Student: Which surface does this minibinder cover on its target, a CdiI immunity protein domain-containing protein from Suttonella ornithocola?

Target: MNEELDNLLCEKYPKIFALRHDENSCMSRGFECGEGWFDLIDTLCASIQSYIDQENEAGNPVKQVVARQVKEKLYTLRFYYNAKEVNDPFIDGMIYFAERISEKIPQE

Starting binder: MEIKLKHKYRAPLANLKKGGKNIKVYLIIEKLERDEEGKVRIYARIRYIIDGKVIDEYVIFDLPIPLKNDKEVIKFVELFAKLQ

Here is the predicted structure of the unmutated complex.
Amino acid sequence: MNEELDNLLCEKYPKIFALRHDENSCMSRGFECGEGWFDLIDTLCASIQSYIDQENEAGNPVKQVVARQVKEKLYTLRFYYNAKEVNDPFIDGMIYFAERISEKIPQE
Amino acid sequence: MEIKLKHKYRAPLANLKKGGKNIKVYLIIEKLERDEEGKVRIYARIRYIIDGKVIDEYVIFDLPIPLKNDKEVIKFVELFAKLQ
Repeated sequence: MNEELDNLLCEKYPKIFALRHDENSCMSRGFECGEGWFDLIDTLCASIQSYIDQENEAGNPVKQVVARQVKEKLYTLRFYYNAKEVNDPFIDGMIYFAERISEKIPQE
Repeated sequence: MEIKLKHKYRAPLANLKKGGKNIKVYLIIEKLERDEEGKVRIYARIRYIIDGKVIDEYVIFDLPIPLKNDKEVIKFVELFAKLQ
């Protein structure tokens, strides 16, 4: 993904992409996918962050999703995050749905 | 068990230029079902608009996550599907 779109995602979702420049994280490689998934990743991250914020405001604790790697593999979006810490089926479902949708979006 | 939707939810998925053509992709959610285990089936169209020509692909998404009730399924879709 080009530098402009990478920067936009990291600026919009600084908590999710807190590891973007951490040399010890695969996230330091940026978004290892084409530009065709920008809107999908934006929608996914907006949905995740809205859910986290809404649940925490309602007194239902949800831990912050932090992306560890975002890439294309086998024509599918792969969104890796701190799943063991978060442990939330609703978030797993959002990510699963986005990953399945990515298979329908032409790349390149 | 079908979950009744008040609205047809539409979400933009992509807006691309490829091979000199403009390609827009939308998700259109037609129907939702939740089974006895709480697993969700989403009946959808992927709408491709290629230089104004519309092509629809009908798809079914089976989510492996159980949701507690119909309200949670609607919340899931509403968070994911932004209104234009």

Tutor: A mostly helical face, including Phe90, Met94, Phe97 and Ile101, with charged residues such as Asp39 and Lys104 around them. All structures and effects here are predicted; none is measured. Mutations are in the binder, and contact partners are the target's unless specified.

Student: I'm planning to introduce Phe80Leu in the binder's helix, where the ring touches Thr43, Phe97, Ala98 and Ile101. What happens to binding?

Tutor: Predicted binding decreases. Leucine reaches only Phe97, probably leaving the space underfilled.

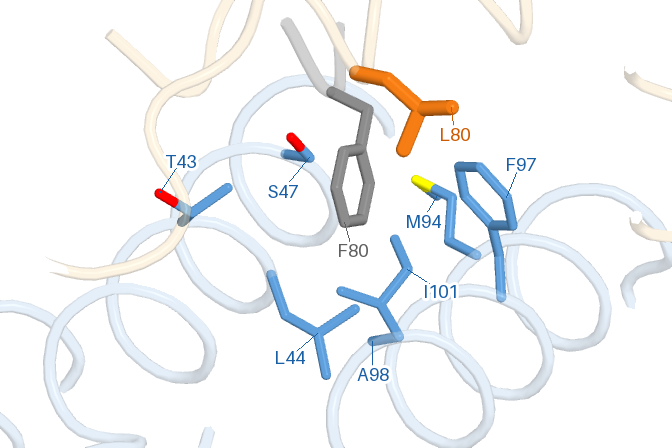
Phe80Leu near Thr43, Phe97 and Ile101, with the old side chain gray, the new orange and target residues blue. These views use one predicted model apiece and draw its polar contacts as dashes; the discussion ignores those that don't recur across predictions.

Student: Leu13, in the first strand, lies against Ile101 and Ile105. Is the binder improved by Leu13Glu?

Tutor: It appears not; modelled binding worsens. Glutamate leaves both isoleucines and only grazes Asp39, while the binder's Asn15 loses its backbone hydrogen bond to Asp39. A charge seems ill suited to this oily spot.

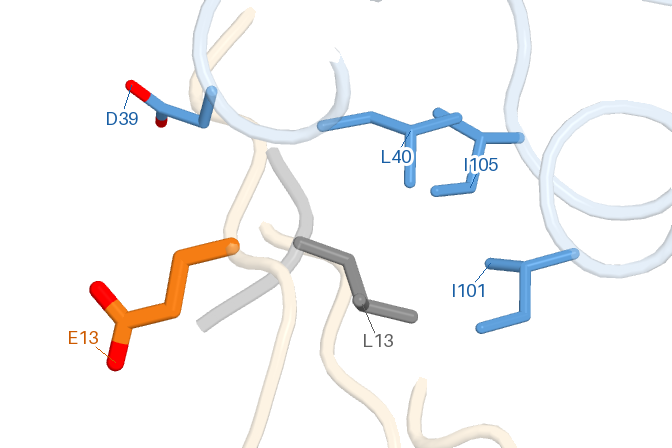
Leu13Glu with Asp39, Ile101 and Ile105.

Student: Back at Phe80, with its contacts from Thr43 to Ile101, would Phe80Ala make a stronger or weaker binder?

Tutor: Weaker, by prediction. Alanine also keeps only Phe97. Both replacements suggest that the site needs the ring's bulk.

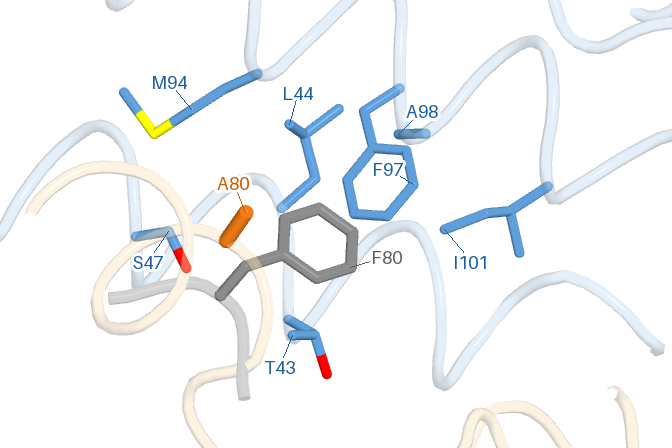
Phe80Ala with Thr43, Phe97, Ala98 and Ile101.

Student: Leu83, in a loop, has no steady target contact. How does Leu83Lys affect recognition?

Tutor: Predicted recognition improves, so this becomes the working design. Lysine has no steady partner either, leaving the gain unexplained by contacts.

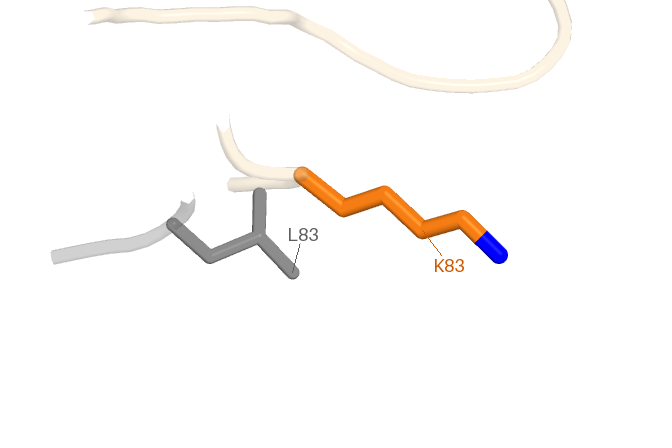
Leu83Lys, the old binder overlaid on the new pose, with no target residue close enough to draw.

Student: I'm thinking about Ile46Asp in the third strand, where isoleucine rests on Lys104. Worth it?

Tutor: Probably not; binding is predicted to fall sharply. Aspartate hardly reaches Lys104 despite their opposite charges. Isoleucine probably suits the lysine's hydrocarbon stem and favors the strand shape too.

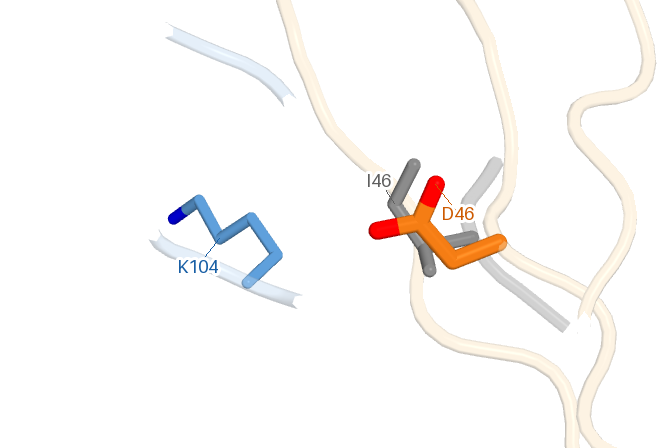
Ile46Asp beside Lys104.

Student: The helix's Leu79 touches Tyr51 and Phe90, and its backbone hydrogen-bonds to Ser47. What happens with Leu79Glu?

Tutor: Computed binding decreases. Glutamate keeps the backbone bond, touches Ser47 and Met94, and hydrogen-bonds to Ser50 and Gln54. Those gains apparently cannot replace the lost packing against both aromatic rings.

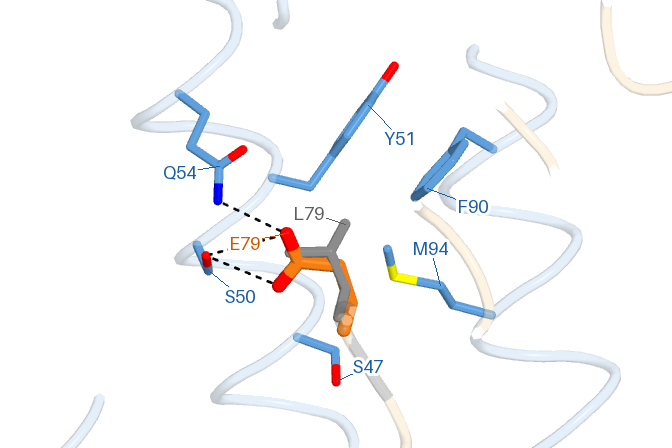
Leu79Glu among Ser47, Ser50, Tyr51, Gln54 and Phe90.

Student: Ile42, in the third strand, meets Phe97. Does Ile42Met improve the binder?

Tutor: It appears not; predicted binding worsens. Methionine still meets Phe97, so contacts alone don't explain it. A flexible chain may fit less snugly than a branched one.

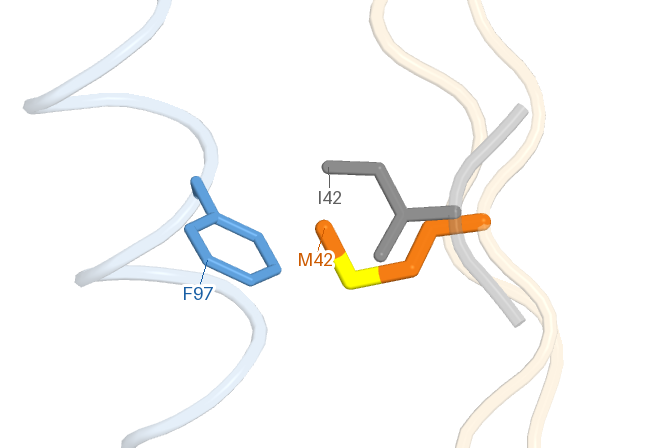
Ile42Met beside Phe97.

Student: And Ile42Ala, at that same contact with Phe97: stronger or weaker?

Tutor: Much weaker, in the model. Alanine has no steady target contact. With methionine's result, this suggests that both reach and shape matter.

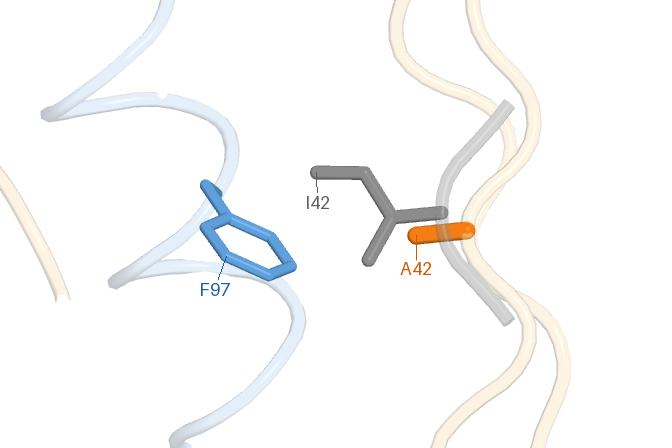
Ile42Ala beside Phe97.

Student: Pro12, in the first strand, just brushes Asp39 and Thr43. What does Pro12Leu do to recognition?

Tutor: Recognition is predicted to improve, and the mutation joins Lys83 in the working design. Leucine settles against Asp39 and its backbone hydrogen-bonds to Thr43, while the binder's Leu67 gains contact with Phe90. Replacing proline frees a backbone NH and relaxes the strand's geometry, either of which may help.

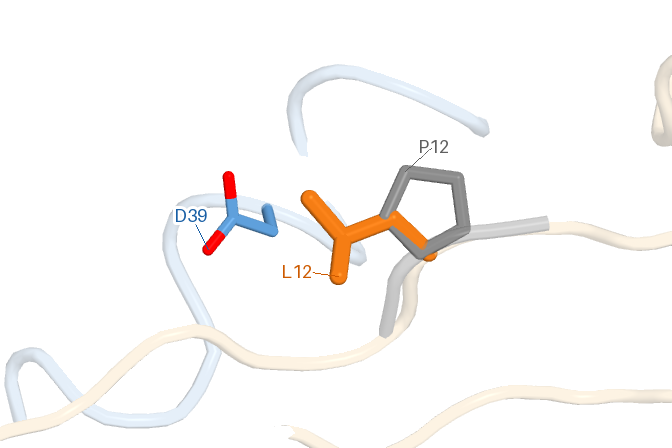
Pro12Leu beside Asp39.

Student: Leu32, in the second strand, has no lasting target contact. Is Leu32Val worth it?

Tutor: Probably, yes. A gain in binding is predicted, and the working design takes it on. Valine has no lasting contact either, and the binder's Lys75 loses its contact with Tyr51. Contacts don't explain the gain, though valine's preference for strands might.

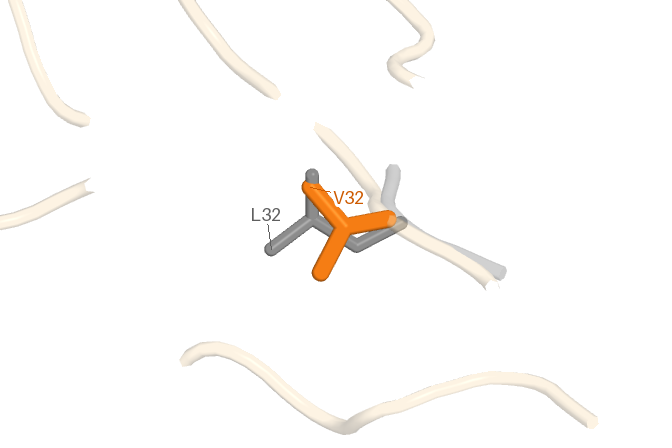
Leu32Val, with no target residue close enough to draw.

Student: Phe76, in the helix, nestles against Phe90, Gly93, Met94 and Phe97. What happens if I introduce Phe76Tyr?

Tutor: Predicted binding drops steeply. Tyrosine keeps those partners and adds a hydrogen bond to Gly93's backbone, while the binder's Leu79 loses Met94. The hydroxyl may crowd this site or be costly to bury.

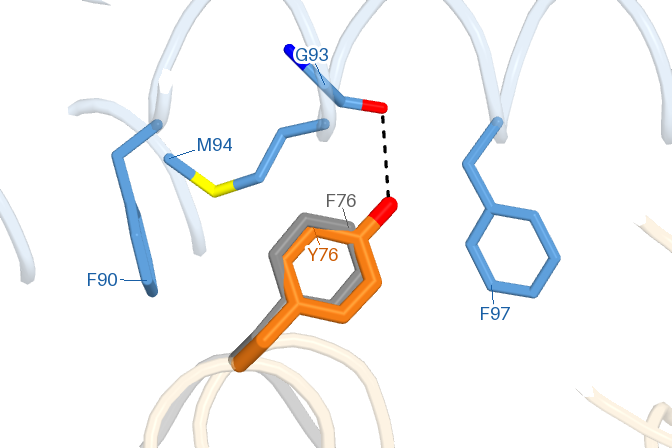
Phe76Tyr among Phe90, Gly93, Met94 and Phe97.

Student: Lys18, in the first strand, leans on Glu108. Is the binder improved by Lys18Tyr?

Tutor: It appears not; predicted binding is about the same, so lysine stays. Tyrosine spreads across Pro106, Gln107 and Glu108, but extra contact with this terminal loop seems to count for little.

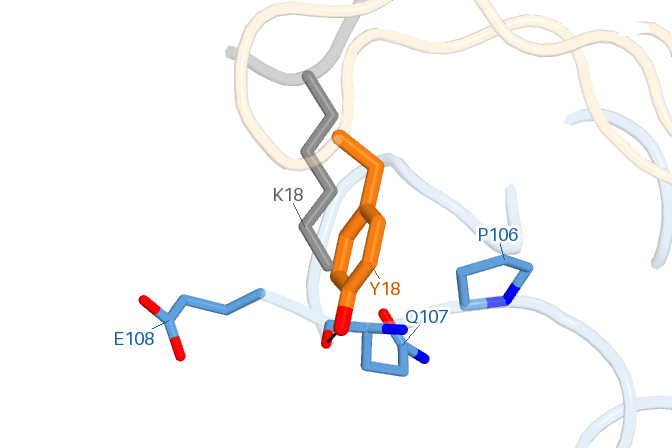
Lys18Tyr with Pro106, Gln107 and Glu108.

Student: Glu57, in the fourth strand, lies against Lys104 and forms a salt bridge with it. Would Glu57Gly be stronger or weaker?

Tutor: Neither; the prediction is comparable, and glutamate stays. Glycine loses those contacts, and the binder's Val59 also leaves Lys104. Water may compete with the salt bridge, limiting its value.

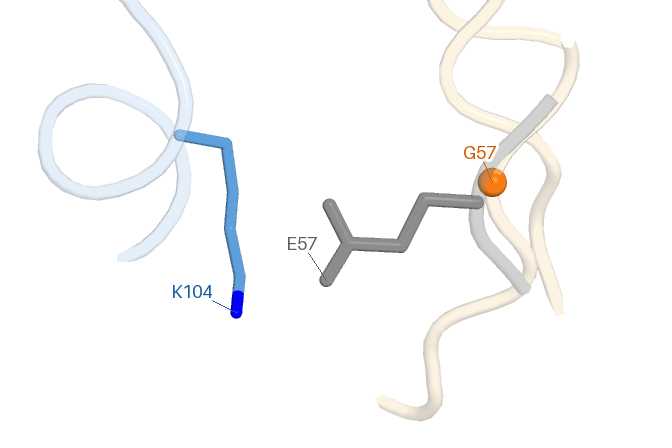
Glu57Gly beside Lys104.

Student: Asp62, on that strand, only grazes Tyr96. How does Asp62Asn affect recognition?

Tutor: Modelled recognition looks essentially the same, so the mutant is set aside. Asparagine also just grazes Tyr96, suggesting that the charge matters little here.

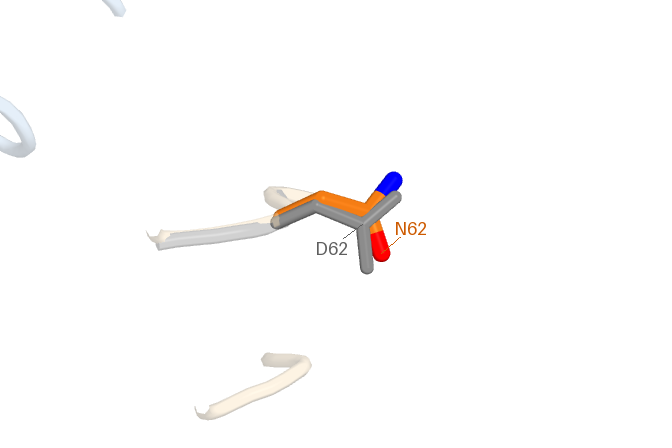
Asp62Asn, with no target residue close enough to draw.

Student: Leu79 now touches Tyr51, Phe90 and Met94, with its backbone still bonded to Ser47. Is Leu79Ser worth it?

Tutor: Probably not; binding is predicted to fall. Serine retains the backbone bond and Phe90 but loses Tyr51 and Met94. Like glutamate, it seems a poor substitute for a sizeable hydrophobic side chain.

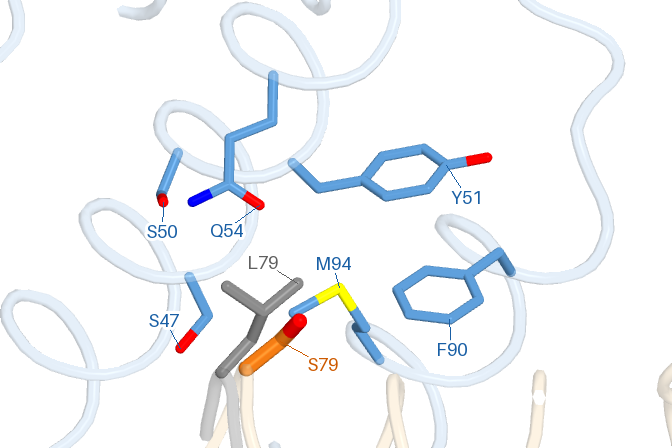
Leu79Ser with Ser47, Tyr51, Phe90 and Met94.

Student: Leu12 touches Asp39 and bonds through its backbone to Thr43. What happens with Leu12Ile?

Tutor: Predicted binding stays put, and leucine remains. Isoleucine keeps both interactions, which fits the idea that the backbone matters more here than the exact side-chain shape.

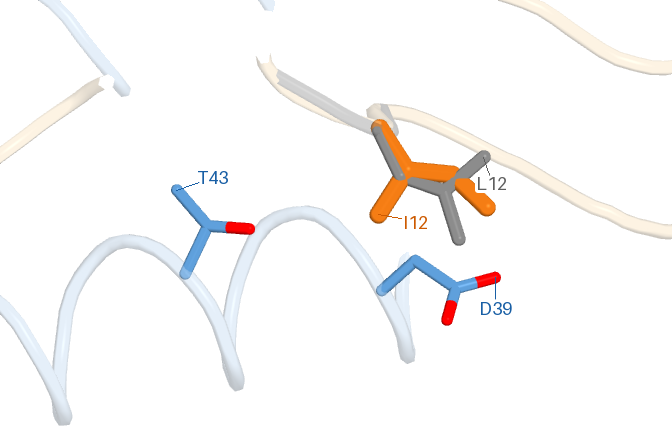
Leu12Ile with Asp39 and Thr43.

Student: Leu27, in the second strand, rests against Phe97. Does Leu27Lys improve the binder?

Tutor: It appears not; predicted binding worsens greatly. No reliable bound arrangement emerges, so new contacts cannot be described. Burying a charge beside Phe97 could disrupt the interface or the binder's fold.

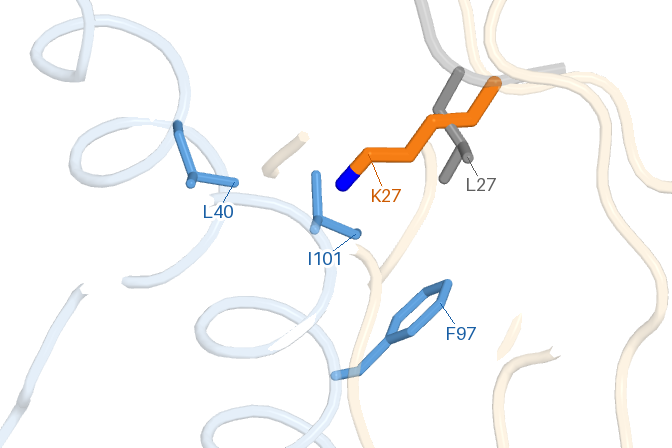
Leu27Lys, overlaid on the earlier design's pose, with Leu40, Phe97 and Ile101.

Student: Which design comes out best overall?

Tutor: The one carrying Leu83Lys, Pro12Leu and Leu32Val. It is predicted to bind far better than the start, with a confidently modelled interface.

Final binder: MEIKLKHKYRALLANLKKGGKNIKVYLIIEKVERDEEGKVRIYARIRYIIDGKVIDEYVIFDLPIPLKNDKEVIKFVELFAKKQ

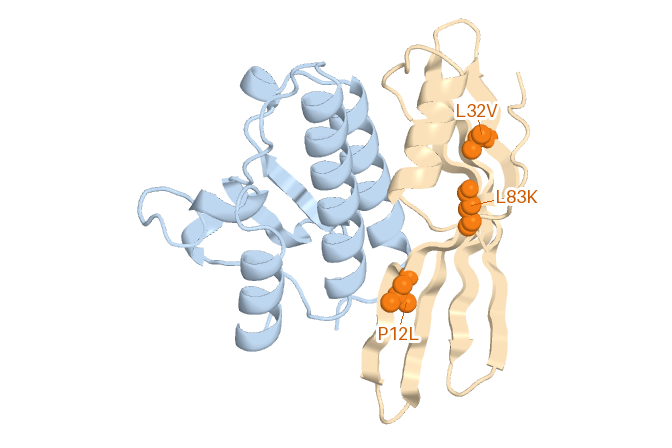
The final complex, target pale blue and binder pale orange, with side chains that differ from the start as orange spheres.

Student: So what does this target want from a binder?

Tutor: The predictions favor close hydrophobic packing around its Phe90, Met94, Phe97 and Ile101. On the binder, that means phenylalanine at 76 and 80, leucine at 13, 27 and 79, and isoleucine at 42, with Ile46 against the target's Lys104. They also favor leucine or isoleucine at 12, where the backbone bonds to the target's Thr43, and, for less clear reasons, Val32 and Lys83. Binder positions 18, 57 and 62 tolerate the changes tried.

They disfavor shrinking the central side chains, putting charges at the hydrophobic positions or adding a hydroxyl at 76, even when a new hydrogen bond comes with the change.